Scientist: One arginine stands out on this target, a PqqD family protein from Sphingomonadaceae, because three aspartates of the starting antibody Fv surround it.

The target is: MTNKFQRADGVFDAPLYEATVLLSVETSRYHELNDVGARVWALLDVPKSSDELVAILAAEFEVTPEDCRADIDMFLASLRHRKLIREL

The starting design is: VH: QVQLQQSGAEVKKPGESLKISCEASGYNFPLYLLGWVRQMPGKGLEWMGIILVGNSATRYSPPFQGQVTITADRSITTAYLEWSSLKASDTAMYYCARLGDYENGGGFDPWGQGTLVTVSS VL: DIQMTQSPDSLAVSLGERATINCESSQTLFDDFDNTNDLAWYQQKPGQPPKLLISWASTRASGVPDRFSGSGSGTSFTLTISSLQAEDVAVYYCQQYLDQPWTFGQGTRLEIK

This is the structural model for those sequences.
Amino acid sequence: MTNKFQRADGVFDAPLYEATVLLSVETSRYHELNDVGARVWALLDVPKSSDELVAILAAEFEVTPEDCRADIDMFLASLRHRKLIREL
Amino acid sequence: QVQLQQSGAEVKKPGESLKISCEASGYNFPLYLLGWVRQMPGKGLEWMGIILVGNSATRYSPPFQGQVTITADRSITTAYLEWSSLKASDTAMYYCARLGDYENGGGFDPWGQGTLVTVSS
Amino acid sequence: DIQMTQSPDSLAVSLGERATINCESSQTLFDDFDNTNDLAWYQQKPGQPPKLLISWASTRASGVPDRFSGSGSGTSFTLTISSLQAEDVAVYYCQQYLDQPWTFGQGTRLEIK
């Protein structure tokens, strides 16, 4: 059984040219997302597990789930460290 | 260009309420964090708190939690700092400042010109 | 809370000479997820609001003259003015923005000798 992640309360997203910036009042910081990160963030408008994210993004980017998982897990760890997401 | 224009100096008595303003222009107000900083006479700078204008979320430095209220009105691109009951120890200069831009990162830039609040009987 | 201590409290430097202001934090300001040092420097001239000089320990803000530079990492940071000008008379503050509450150093008053 895998934990689901969701966006933390009080995080506001804002557009940049080719990126999304997350604004967190809790840390009073801006967090710029790359293309993959912006896509992960978009998918977390509804809680999802790491497995669900890997399945969706591996298909979208035409890469193996194995290659995709390491990047996604690292990204999720970064977001959780920054209190931008939380585990349910 | 990017400007923060604060309301004028205030002279108040202890126990009175006060709401000072910070009008922003030259940037997309809801997309930035805006903070308030206190400078007591002859002293350094103290971060009071911050508002994420786009969703009105706030955080306060502990000494100011419950002592002041930070709000914003997006329709007139204005942030506010409010006391329900002033104390003599609230005598200070108060600055609003925008938290950085995406390119330069952290730190406050620009700053408002300051609002001097004097509280005395 | 992260405490910020500047040294010296004041200094006098001759025109055209180098001025050096130090800032020490009670905890590291290095954010190993972003690989940044979350330290800013401000200049406050008499009767004026503070002005951002340096962010991320070493990045000059727009419009700040080249004579201003920031360096350091971890817990020890330095603001350097390579050739002091008359308009540089001010109080200088360091500020950390790694952890809330954000805190400033006590300030360093710079004067012309």

Colleague: That is target Arg29, numbering sequentially along each chain. All structures and binding changes here are computed predictions, not measurements. I label antibody residues heavy or light; the rest are the target's.

Scientist: Does the light Q100E mutant bind less or more avidly than the starting design?

Colleague: Far less avidly, by prediction. Light Gln100 hydrogen-bonds to target Ser28 and the backbone of Val25 and Glu26. The mutant cannot be placed reliably, but glutamate lacks the amide that donates hydrogen bonds, which may explain the loss.

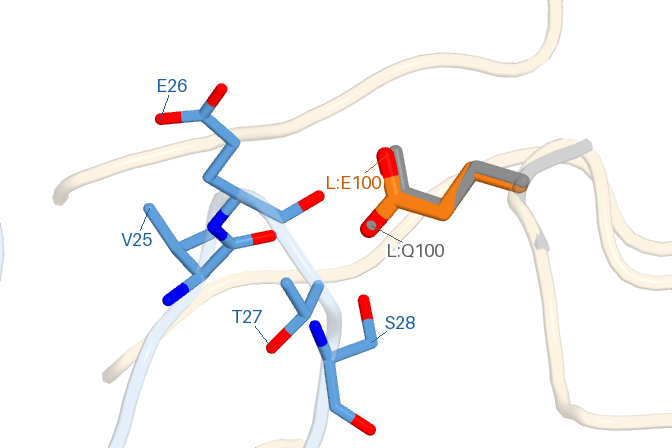
Light Q100E overlaid on the starting pose, with the old side chain gray, the new orange, and target Val25, Glu26, Thr27 and Ser28 blue. Dashes in these pictures mark polar contacts in a single prediction; only those that persist from model to model count as bonds in the text.

Scientist: Does heavy G106Y damage the interface?

Colleague: No, predicted binding benefits greatly, making this the running best. The glycine has no stable contact, whereas tyrosine lies against Arg29 and Tyr30 and hydrogen-bonds to the Tyr30 backbone. Filling that space apparently outweighs losing two salt bridges to Arg29.

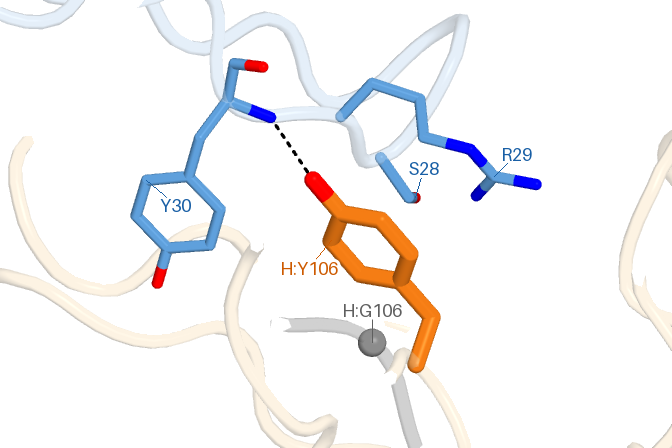
Heavy G106Y beside target Ser28, Arg29 and Tyr30.

Scientist: Does heavy L99A + heavy D101V + light F33H + light Y97D bind more tightly than the running best?

Colleague: No, modelled binding is weaker. Light Asp97 gains a salt bridge to Arg29, and light His33 hydrogen-bonds to His81 and Arg82. But heavy Ala99 loses Ser28, heavy Val101 loses Tyr17, and heavy Tyr102 leaves Tyr17, Val21 and Tyr30. No single mutation can be blamed.

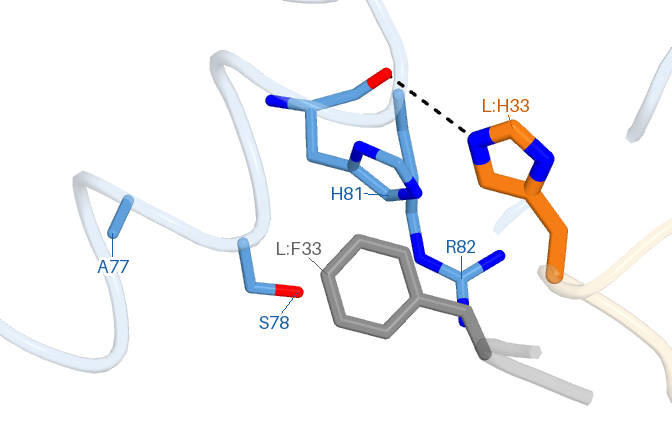
Light F33H beside target Ala77, Ser78, His81 and Arg82.

Scientist: Is heavy N55T + heavy Y102E + heavy Y106W + light L98K an improvement or a regression?

Colleague: A large predicted regression. Heavy Glu102 retains only Tyr30 from the tyrosine's broad footprint. Heavy Thr55 and heavy Trp106 lose hydrogen bonds to the backbone of Gly10 and Tyr30 respectively, while light 98 only grazes Arg29 either way. Any of these losses could contribute.

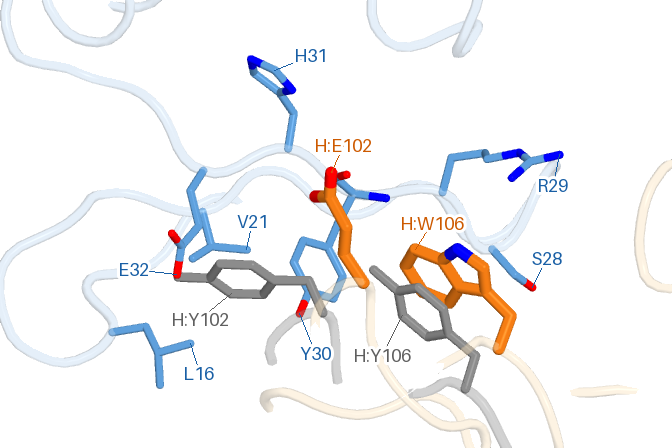
Heavy Y102E + heavy Y106W near target Leu16, Val21, Arg29, Tyr30 and Glu32.

Scientist: Which way does affinity move with heavy G100Q?

Colleague: Upward in the prediction, so the mutation joins the running best. Glycine and glutamine both just brush Tyr30, so direct contacts do not explain it. Elsewhere, heavy Arg59 gains a salt bridge to Glu26, although heavy Glu103 approaches the like-charged Glu32.

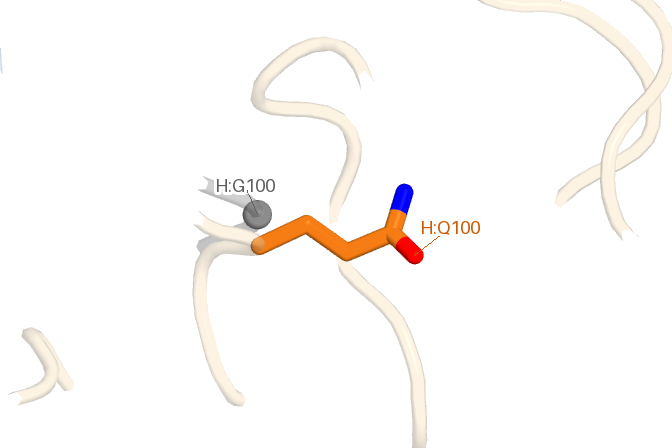
Heavy G100Q, with no target residue near enough to draw.

Scientist: Does heavy D101M raise, lower or preserve binding?

Colleague: It lowers computed binding sharply. The aspartate hydrogen-bonds to Tyr17 and touches Leu16 and Tyr30. Methionine rests on Val21 and Tyr30 without that bond, suggesting that a greasy contact cannot replace the polar one. Heavy Leu31 also loses its backbone hydrogen bond to Tyr30.

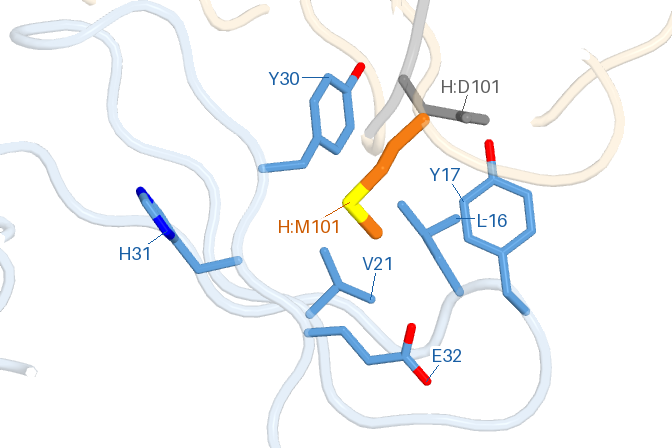
Heavy D101M near target Leu16, Tyr17, Val21 and Tyr30.

Scientist: Does the light F33L mutant bind less or more avidly?

Colleague: About equally, as modelled, so the running best stands. Leucine keeps His81 and Arg82 but gives up His31 and Ser78. The ring's extra reach seems dispensable.

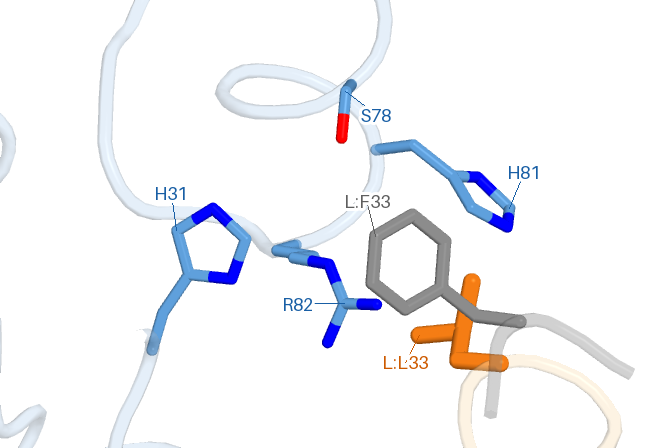
Light F33L beside target His31, Ser78, His81 and Arg82.

Scientist: Can you tell me whether heavy Y102N harms the interface?

Colleague: Yes, binding is expected to suffer. The tyrosine spans Tyr17, Val21, Tyr30 and Glu32, hydrogen-bonding to the last. Asparagine makes no lasting contact, probably because it is too short.

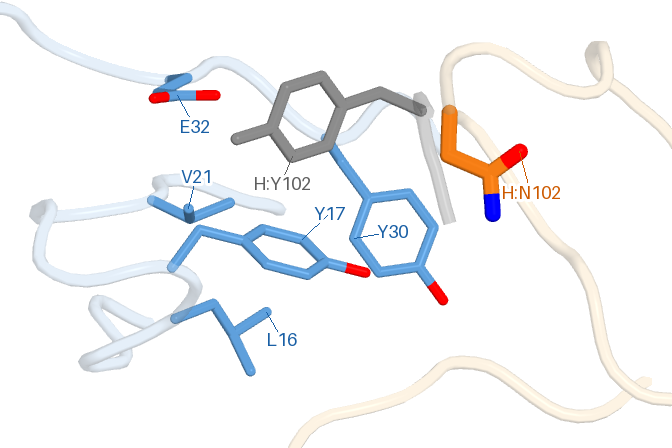
Heavy Y102N near target Tyr17, Val21, Tyr30 and Glu32.

Scientist: Does light D38F tighten binding?

Colleague: No, predicted binding is essentially unchanged, and the aspartate stays. Its salt bridge to Arg29 gives way to ring packing, and the light Leu98 backbone gains a hydrogen bond there. Arginine can pair with either acids or aromatic rings, so the trade may be even.

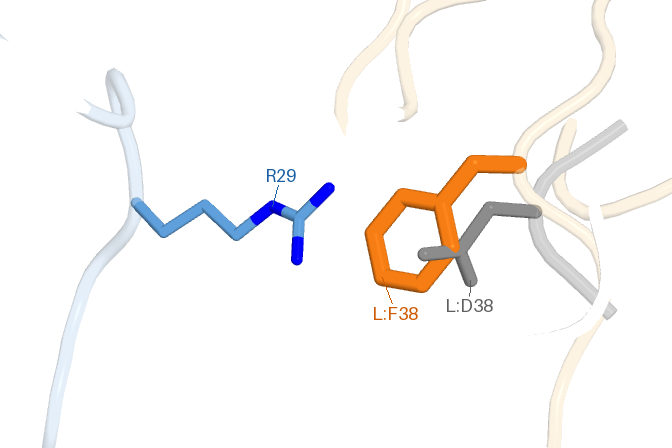
Light D38F beside target Arg29.

Scientist: Is heavy L33G + light D31Y + light F33Y + light Y97L a step forward or back?

Colleague: A long step back in the prediction. Beforehand, heavy Leu33 touches Val25 and Ser28, light Asp31 and light Tyr97 engage Arg29, and light Phe33 lies against His81 and its neighbours. The mutant has no dependable binding arrangement, so the cause remains unresolved.

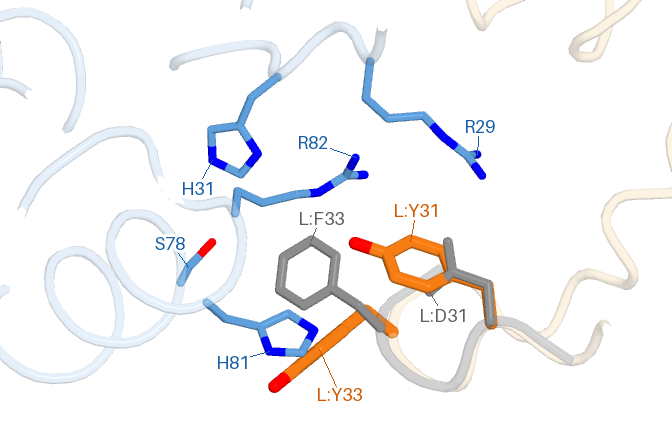
Light F33Y + light D31Y overlaid on the earlier pose, near target Arg29, His31, Ser78, His81 and Arg82.

Scientist: Where does affinity go with heavy Y102F?

Colleague: Downward, as computed. Phenylalanine covers the same residues as tyrosine but cannot hydrogen-bond to Glu32. That suggests the hydroxyl matters, and the ring alone is not enough.

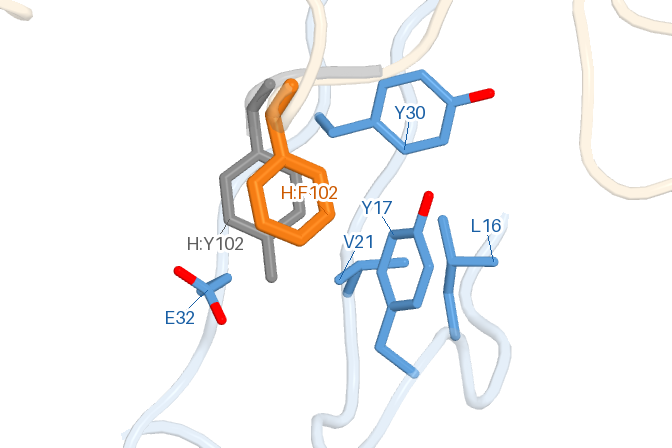
Heavy Y102F near target Tyr17, Val21, Tyr30 and Glu32.

Scientist: Tell me whether heavy L33K raises, lowers or preserves binding.

Colleague: It lowers predicted binding greatly, leaving no trustworthy pose. Leucine sits against Val25 and Ser28, and lysine would plausibly bury a charge there without a partner.

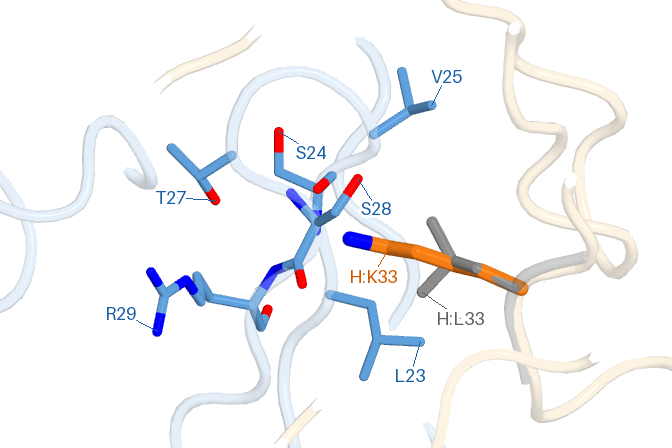
Heavy L33K overlaid on the earlier pose, near target Leu23, Val25, Ser28 and Arg29.

Scientist: Is the heavy G54I mutant a less or more avid binder?

Colleague: Far less avid, by prediction. Glycine hardly reaches Phe12. Isoleucine does reach it, but heavy Leu52 and heavy Asn55 lose their hold on that ring, and heavy Tyr102 loses its hydrogen bond to Glu32. The new contact seems to displace better ones.

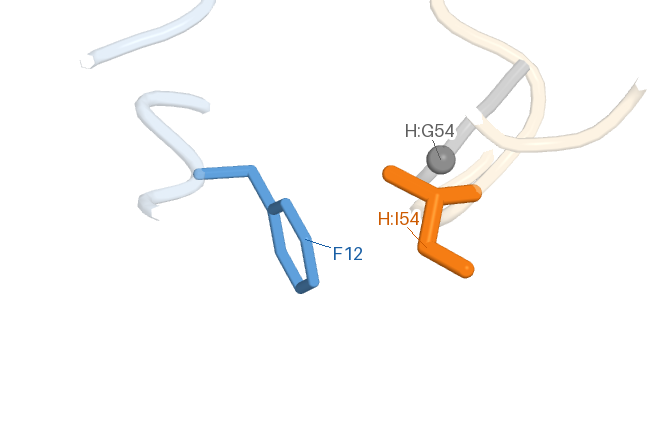
Heavy G54I beside target Phe12.

Scientist: Does heavy G54S damage the interface?

Colleague: Yes, modelled binding suffers badly. Serine also meets Phe12, and heavy Leu52 again loses it. Since even a small side chain does this, the loop probably needs glycine's size or backbone freedom.

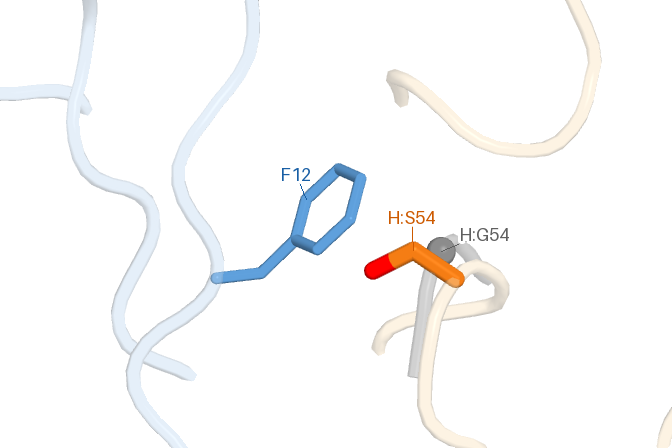
Heavy G54S beside target Phe12.

Scientist: Does heavy L33F + light F33L + light Y97R + light W102Y bind more tightly?

Colleague: Yes, it is predicted to, and it becomes the running best. Heavy Phe33 keeps Ser28 and trades Val25 for Leu23, Ser24 and Tyr30. Light Arg97 replaces a backbone bond to Arg29 with hydrogen bonds to the Thr27 and Ser28 backbone, despite Arg29's nearby positive charge. Light Tyr102 still rests on Ser28, adding hydrogen bonds to it and the Thr27 backbone. Light Leu33, earlier neutral alone, bonds through its backbone to Arg82. Broader packing and extra hydrogen bonds may both help, but the credit belongs to the group.

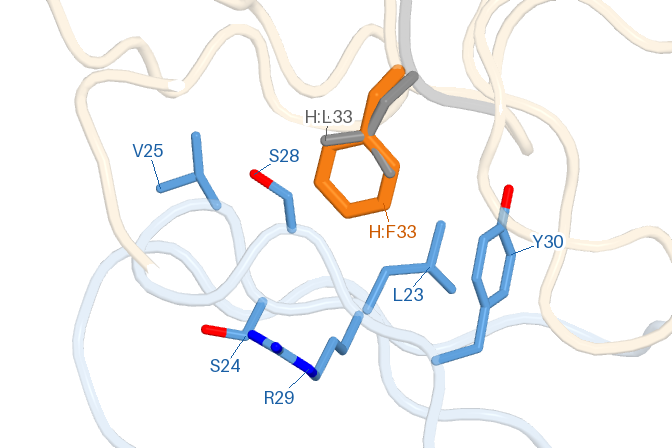
Heavy L33F near target Leu23, Ser24, Val25, Ser28 and Tyr30.

Scientist: On this background, is light D38F an improvement or a regression?

Colleague: Neither; it is predicted to perform on par and is not kept. Packing again replaces the Arg29 salt bridge. This time light Leu98 loses its bond to Arg29, while light Gln100 regains one to Ser28.

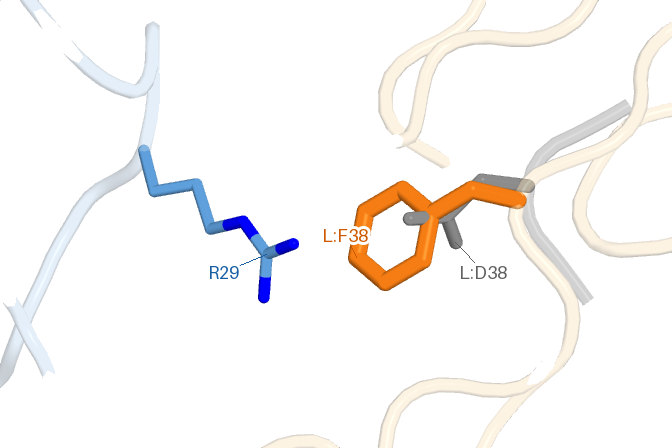
Light D38F beside target Arg29.

Scientist: Which design is best overall?

Colleague: The one carrying heavy L33F + heavy G100Q + heavy G106Y + light F33L + light Y97R + light W102Y. Its interface is confidently modelled, and its predicted binding is far better than the start's.

Its sequence is: VH: QVQLQQSGAEVKKPGESLKISCEASGYNFPLYFLGWVRQMPGKGLEWMGIILVGNSATRYSPPFQGQVTITADRSITTAYLEWSSLKASDTAMYYCARLQDYENGYGFDPWGQGTLVTVSS VL: DIQMTQSPDSLAVSLGERATINCESSQTLFDDLDNTNDLAWYQQKPGQPPKLLISWASTRASGVPDRFSGSGSGTSFTLTISSLQAEDVAVYYCQQRLDQPYTFGQGTRLEIK

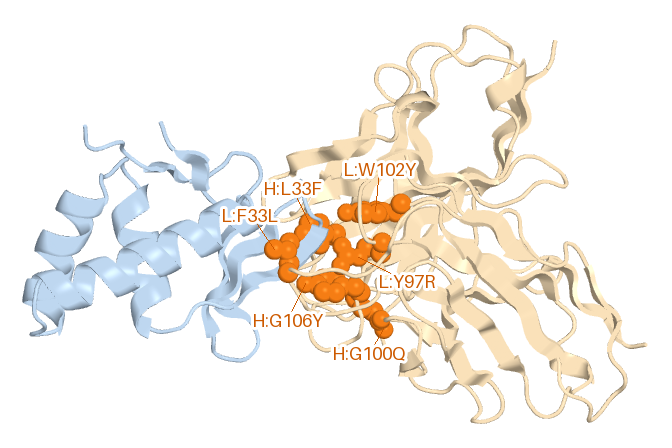
The whole final complex, with the target pale blue, the binder pale orange and side chains changed from the start as orange spheres.

Scientist: So what does this target want from a binder?

Colleague: The predictions favor aromatic side chains around target Tyr30, especially ones that also hydrogen-bond: heavy Tyr106 to its backbone and heavy Tyr102 to Glu32. They favor polar partners too, namely heavy Asp101 for Tyr17 and light Gln100 for the Val25 and Glu26 backbone. Heavy Phe33, light Arg97 and light Tyr102 do well around Ser28, though only shown as part of a group, and heavy Gln100 helps for unclear reasons.

Light-chain aspartates surround Arg29, yet light 38 accepts phenylalanine, and light 33 takes leucine or phenylalanine. The predictions argue against lysine at heavy 33, glutamate at light 100, methionine at heavy 101 and removing the hydroxyl at heavy 102. They also favor keeping glycine at heavy 54, which apparently lets heavy Leu52 stay against target Phe12.